# Designing a minibinder for an ArsR-type helix-turn-helix protein

This site asks a binder to cover a largely hydrophobic surface, spread over several helices, while accommodating charges of both signs around it. The target is a bacterial HTH arsR-type domain-containing protein, and the binder has 65 residues in three helices.

Target sequence: MTHEDSQALIQFLKVLADESRLRILGILADHEASVDELSAYLGLKPPTVSHHLSRLRELGLVTMRAEGNVHFYRFQSDSLRQFSRLLQPERLASMARAEGNAWEQKVLRDFLIGDQLKEIPASRKKRLVILKWLADKFEWDVRYPESQVNEMLKRHHPDFATLRRELIGNKFMERDNGVYWRIHNEAESEK

Starting binder: MRRRRLSAFNEWLDRMITEEEFERMRELTDRLENGEFDDEEEIARVFSELYEIVSKILDVFEARR

The two are predicted to dock like this:
Amino acid sequence: MTHEDSQALIQFLKVLADESRLRILGILADHEASVDELSAYLGLKPPTVSHHLSRLRELGLVTMRAEGNVHFYRFQSDSLRQFSRLLQPERLASMARAEGNAWEQKVLRDFLIGDQLKEIPASRKKRLVILKWLADKFEWDVRYPESQVNEMLKRHHPDFATLRRELIGNKFMERDNGVYWRIHNEAESEK
Amino acid sequence: MRRRRLSAFNEWLDRMITEEEFERMRELTDRLENGEFDDEEEIARVFSELYEIVSKILDVFEARR
Repeated sequence: MTHEDSQALIQFLKVLADESRLRILGILADHEASVDELSAYLGLKPPTVSHHLSRLRELGLVTMRAEGNVHFYRFQSDSLRQFSRLLQPERLASMARAEGNAWEQKVLRDFLIGDQLKEIPASRKKRLVILKWLADKFEWDVRYPESQVNEMLKRHHPDFATLRRELIGNKFMERDNGVYWRIHNEAESEK
Repeated sequence: MRRRRLSAFNEWLDRMITEEEFERMRELTDRLENGEFDDEEEIARVFSELYEIVSKILDVFEARR
């Protein structure tokens, strides 16, 4: 699953998240109709109906045919079925992972210039992304003296002491008697 | 009172999806589109909540064959 696939589903969901658009689809599932007919049926002004139909056409949920000066719209059930298949629970979990990965990459782009951290994020959730990125610089099953941890962190930001404390406080690392090591963080394992 | 006869789906919609649920769907889809979330768990909860509402709607459309 990709971020592009998730964005397509989000646009579909956004279109369905409108009562007037759903009612239009409900009428068109029974029979085709013009803007004027839908306007009369729903008590909506013609420009409002036309805007909704344009949104539905963009996703292929309705099609239009011209008969003289009148445009008739009809429902396209094949398009609805294609979007419905994206809503399977297994696919939703995959899309949530893709959206989460895209969000984390955005945080990294926003707070890093190359290998340098511009600032420590004030938002805890964004800070966790940065801390995970920093923790990944350390090898598993290796013990580091504090001076080596400081040197490794200082490569990325001058306030290495804050970063070191944050890594401990957020359970990315542990320490004992001046020696540090990477530990498994439960938030990390769920990815 | 002048009432137009609604389609069977629109009559179902009046009974089965509340105005609050529509507002919730709009809120959640806006959050997804705008990237207004803090982690994958939040995104998963948003998709799961949307699935609960939307699947009811889609099942009725599919059943109307």

All structures and binding outcomes here are computed, and none has been checked by experiment. Edits always refer to binder residues.

## Leu13 to Trp and Met25 to Tyr

This design's predicted binding parallels that of the starting binder, which remains the current lead. Trp13 adds target Glu19 to the leucine's contacts with Leu22 and Arg23. Tyr25 keeps target Leu16 and Ala17 and hydrogen bonds to the backbone of target Leu13. Binder Asn10 and Asp14 lose target Arg23, possibly offsetting these gains.

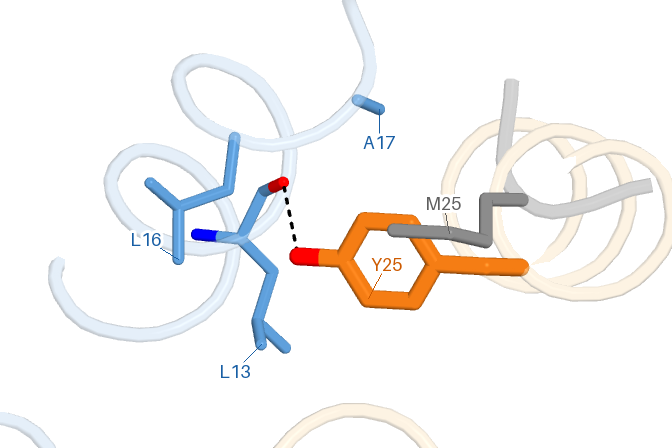
Met25 to Tyr, with the old side chain gray, the new one orange, and target Leu13, Leu16 and Ala17 blue. Here and below, any dashes link polar atoms that lie close in one sampled model; some don't hold up in repeat predictions, and the text doesn't count them.

## Glu40 to Lys and Phe61 to Met

The change is neutral for predicted binding. As the binder shifts, residue 40 trades target Ala96 and Arg97 for Gly100 and a salt bridge to Glu104. Met61 keeps target Leu25 and Leu80 and exchanges Gly26 and Ala29 for Phe75, suggesting that a flexible hydrophobic chain can replace the ring.

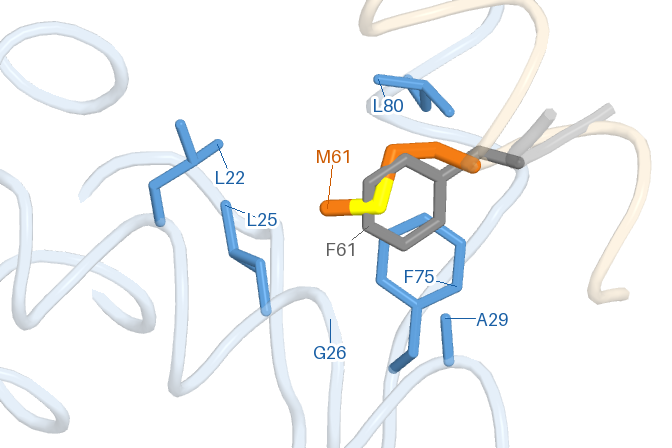
Phe61 to Met, with target Leu25, Gly26, Ala29, Phe75 and Leu80.

## Asp14 to Ser and Arg65 to Gln

In modelled binding, this pair improves on the current lead, and both edits carry forward. Ser14 gives up a salt bridge to target Arg23 but removes a negative charge near target Glu19. Arg65 sits close to target Arg81, whereas neutral Gln65 rests against target Phe75 and Ser77. Less repulsion is a plausible cause, though neither edit is tested alone.

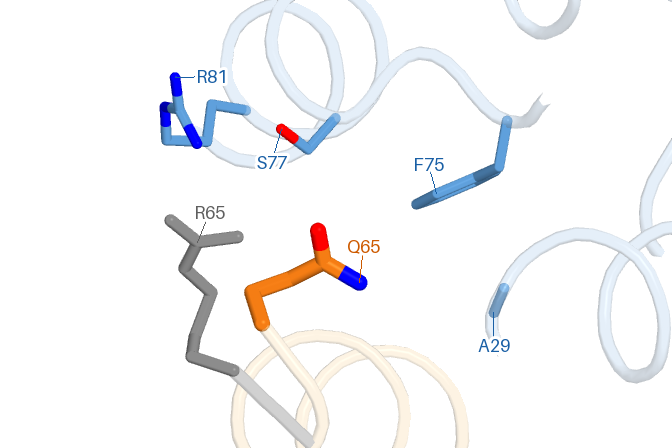
Arg65 to Gln, with target Phe75, Ser77 and Arg81.

## Arg26 to Gln and Phe47 to Pro

The computed effect on binding is favorable, and this design becomes the current lead. Gln26 keeps the contact with target Ala17 and adds a hydrogen bond to its backbone. Phe47 spans target Leu9, Leu92, Met95 and Ala96, while compact Pro47 meets Leu92 and Ala93.

The binder resettles: its Leu32 moves from target Ile10 to Met95 and Ala96, and its Glu36 reaches target Trp103. The gain could come from the hydrogen bond, the new seating or both.

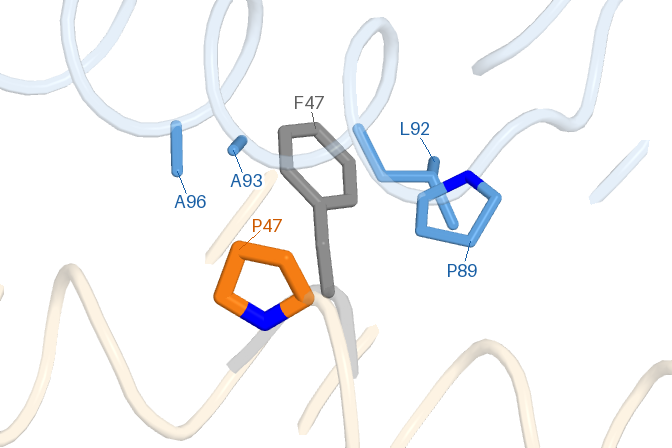
Phe47 to Pro, with the old binder overlaid on the new pose beside target Leu92, Ala93 and Ala96.

## Leu13 to Pro and Glu52 to Arg

Neither this design nor the current lead is predicted to bind better. Binder Leu13 only grazes target Glu19 and Leu22, and Pro13 makes no lasting contact. Residue 52 has no stable target partner with either charge, so little seems to be at stake.

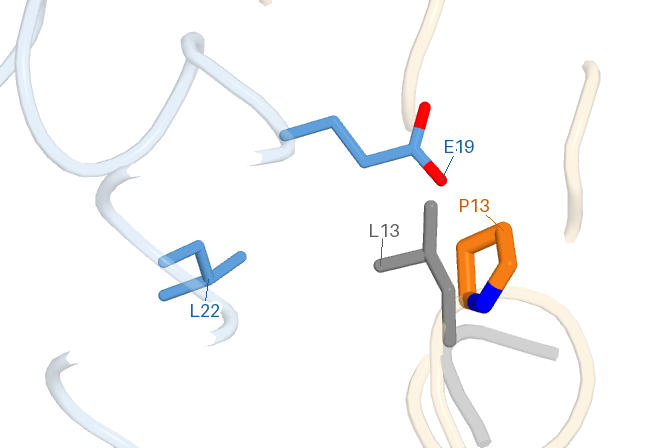
Leu13 to Pro, with target Glu19 and Leu22.

## Leu32 to Arg and Phe61 to Tyr

Predicted binding falls far below that of the current lead. There, Leu32 covers target Met95 and Ala96, and Phe61 nestles among target Leu22, Leu25, Gly26, Ala29 and Leu80. The edited binder cannot be placed reliably, so its contacts are unknown. Burying either a charge or a hydroxyl on these nonpolar patches could be costly.

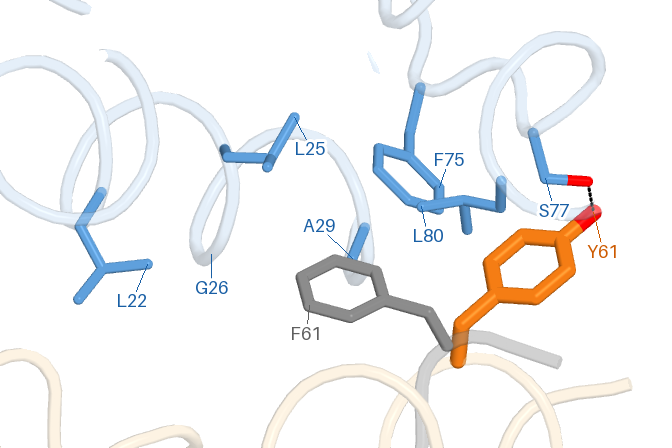
Phe61 to Tyr, with target Leu22, Leu25, Gly26, Ala29 and Leu80.

## Leu13 to Pro and Glu33 to Asp

These edits leave expected binding about the same. Though shorter, Asp33 preserves the glutamate's contact with target Ile10 and its salt bridge to target Lys14, so either acid appears to reach. Pro13 merely brushes target Leu22.

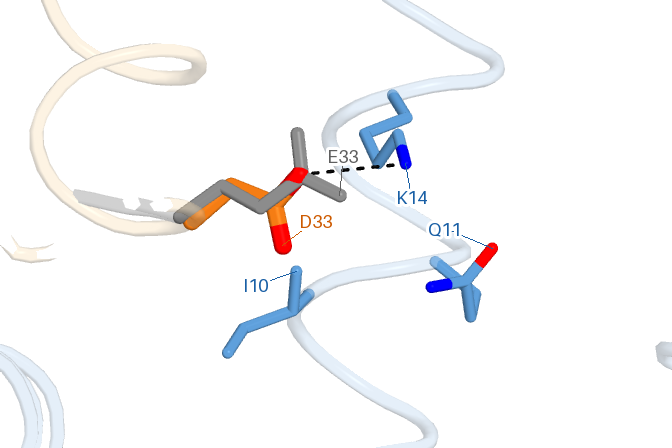
Glu33 to Asp, with target Ile10, Gln11 and Lys14.

## Trp12 to Asp and Leu13 to Pro

For predicted binding, this is neither a gain nor a loss. Residue 12 leaves target Gly26 for Arg23 and brings a negative charge near target Glu19. Pro13 now lies against target Leu22, Arg23 and Gly26, perhaps making up for the missing ring.

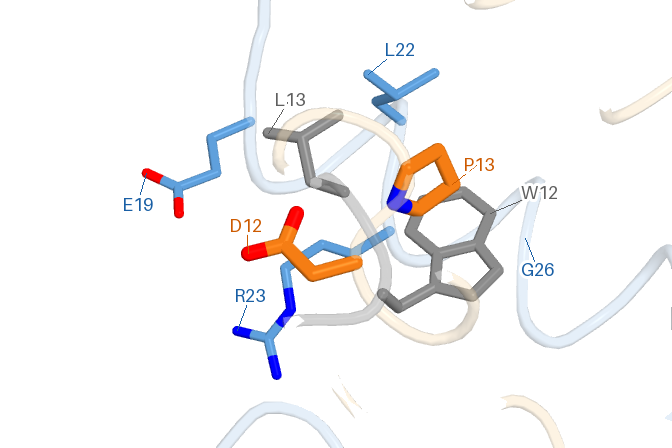
Trp12 to Asp and Leu13 to Pro, with the old binder overlaid on the new pose beside target Glu19, Leu22, Arg23 and Gly26.

## Leu32 to Gln and Phe37 to Gln

The modelled effect on binding is strongly unfavorable. Residue 32 leaves target Met95 and Ala96 for Ile10, and residue 37 loses target Ala96 and Gly100. Nearby, binder Glu36 loses target Trp103 and Lys125, and binder Asp38 loses its salt bridge to that lysine. The polar amides probably remove hydrophobic support for this loop, though their shares cannot be separated.

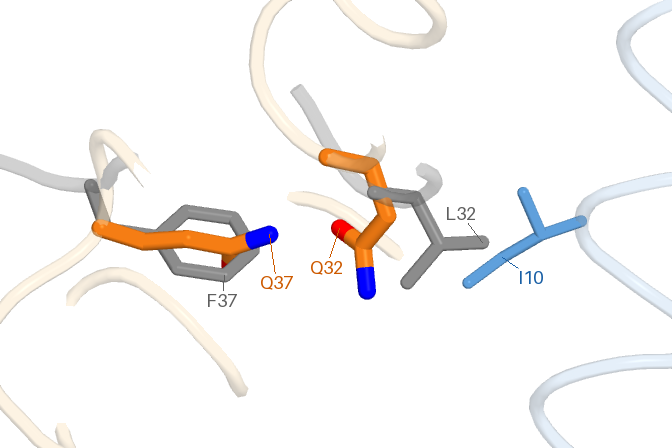
Leu32 to Gln and Phe37 to Gln, with the old binder overlaid on the new pose beside target Ile10.

## Gln26 to Met and Gly35 to Ile

Of the two designs, the current lead is by far the better predicted binder. Met26 still touches target Ala17, but its side chain cannot donate the hydrogen bond. Ile35, like the glycine, only skims the surface around target Gly100, while binder Glu36 and Ile43 lose target Trp103 and Ala96, respectively. The missing bond, a loop strained by a branched residue, or both may be responsible.

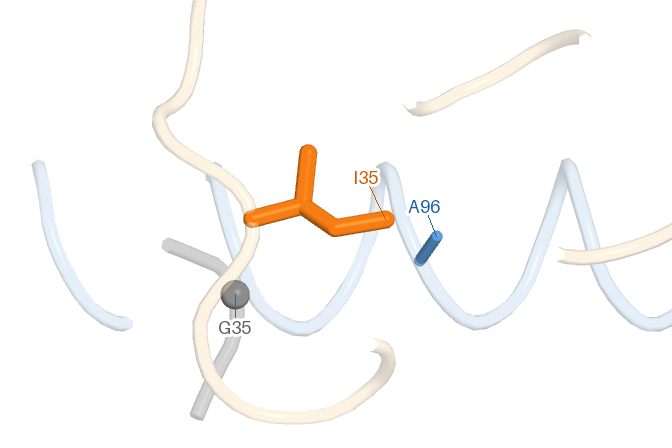
Gly35 to Ile, with the old binder overlaid on the new pose beside target Ala96.

## Met25 to Phe and Phe61 to Leu

This design's computed binding is comparable to the current lead's. Phe25 extends coverage from target Ala17 to target Leu13 and Leu16, while the smaller Leu61 retains only target Leu25 and Leu80. Both positions stay hydrophobic, so each edit may be tolerated, or their effects may cancel.

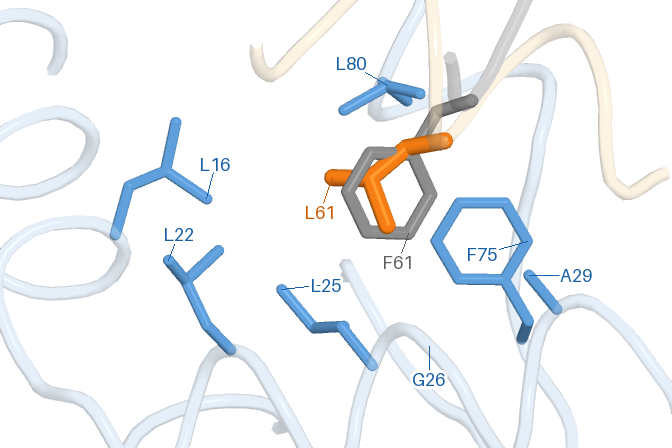
Phe61 to Leu, with target Leu22, Leu25, Gly26, Ala29 and Leu80.

## Leu13 to Pro and Glu19 to Pro

The change makes little difference to predicted binding. Pro13 gives up only faint contacts, and binder residue 19 has no settled target partner before or after. Proline often disturbs helices, but these peripheral positions appear to accommodate it.

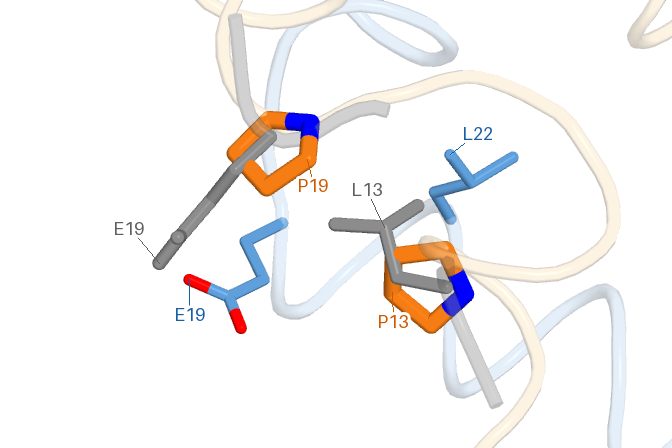
Binder Leu13 to Pro and Glu19 to Pro, with target Glu19 and Leu22.

## Leu32 to Tyr and Gly35 to Ala

In expected binding, this is a step backward. Tyr32 keeps target Ala96 and hydrogen bonds to the backbone of target Leu92, but loses Met95. Ala35 meets target Glu99, while binder Glu36 and Phe37 lose target Trp103 and Gly100, respectively. Added bulk at either position may unseat the loop enough to outweigh the new bond.

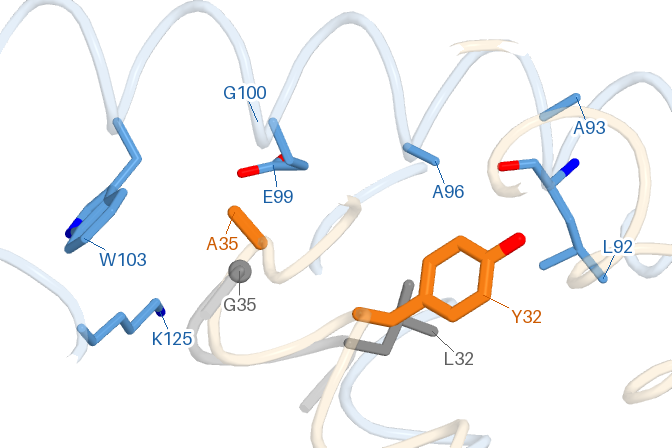
Leu32 to Tyr and Gly35 to Ala, with target Leu92, Ala96, Glu99, Gly100 and Trp103.

## Phe9 to Trp and Glu62 to Thr

The predicted effect on binding is negligible. Residue 9 exchanges packing against target Arg23 for a glancing contact with target Glu19. Thr62 loses the glutamate's hydrogen bond to target Ser84 and scarcely reaches Leu80. Neither original interaction seems essential.

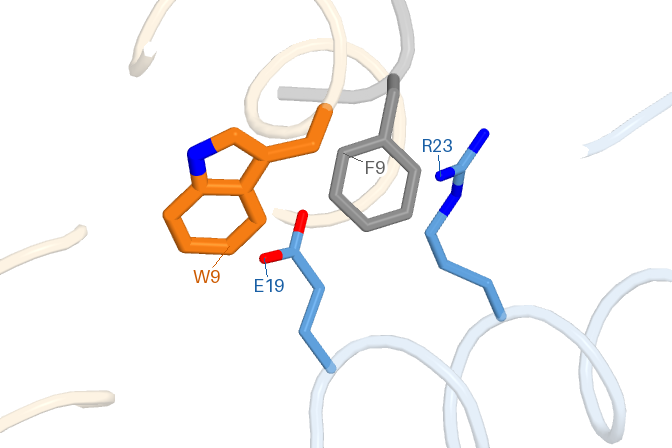
Phe9 to Trp, with target Glu19 and Arg23.

## Phe9 to Tyr and Trp12 to Asp

Between this design and the current lead, predicted binding favors neither. Residues 9 and 12 give up their respective packing against target Arg23 and Gly26, leaving only marginal contacts. Binder Leu13 gains target Arg23 and binder Met25 gains target Leu16, which may compensate.

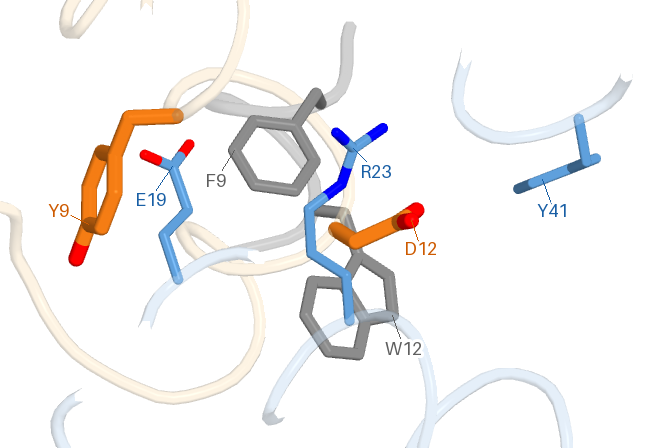
Phe9 to Tyr and Trp12 to Asp, with the old binder overlaid on the new pose beside target Glu19, Arg23 and Tyr41.

## Phe37 to Asp and Leu58 to Glu

This design greatly underperforms the current lead in modelled binding. Residue 37 trades target Ala96 and Gly100 for a backbone hydrogen bond with target Lys125, whose salt bridge to binder Asp38 disappears. Glu58 hydrogen bonds to target Ser84 but loses the leucine's contacts with target Phe12 and Leu80. The new bonds probably cannot repay the lost hydrophobic burial, though either edit could dominate.

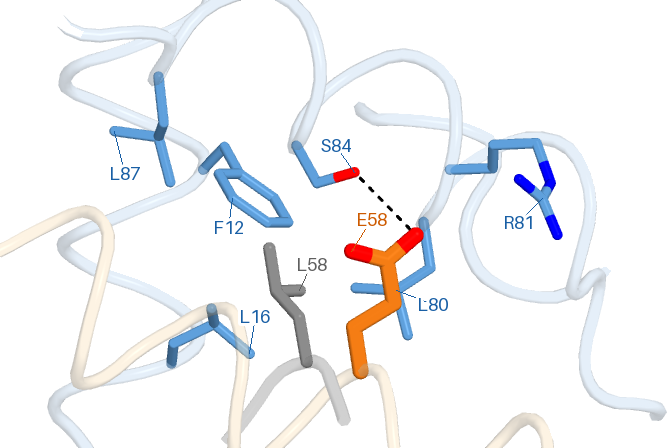
Leu58 to Glu, with target Phe12, Leu80 and Ser84.

## The resulting design

The best design carries Asp14 to Ser, Arg26 to Gln, Phe47 to Pro and Arg65 to Gln. It is predicted to bind far better than the starting binder, with a confidently modelled interface.

Final binder: MRRRRLSAFNEWLSRMITEEEFERMQELTDRLENGEFDDEEEIARVPSELYEIVSKILDVFEARQ

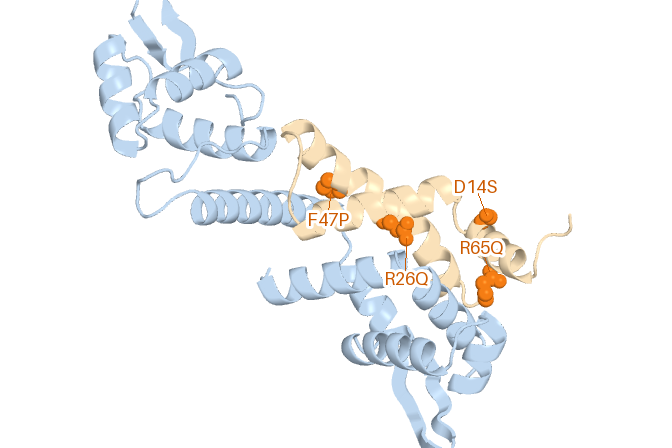
The whole final complex, with the target pale blue, the binder pale orange and the side chains that differ from the start as orange spheres.

## What this target wants

The predictions favor hydrophobic coverage in two regions. Binder Leu32, Phe37, Ile43 and Pro47 cover the target helix around Ala96, while binder Leu58 and Phe61 gather around target Leu80. Position 61 also accepts Met or Leu in the pairs tested. Every design with a more polar residue at 32, 37, 58 or 61 fares worse, although each carries two edits.

Among polar features, the favored design has a hydrogen bond donor at binder position 26 for the backbone of target Ala17, and acids at 33 and 38 facing target Lys14 and Lys125. Neutral residues at binder positions 14 and 65 avoid like-charge neighbors.

Binder positions 9, 12 and 13 appear permissive. The predictions argue for keeping binder Gly35 small, and against exchanging hydrophobic contacts for an extra hydrogen bond.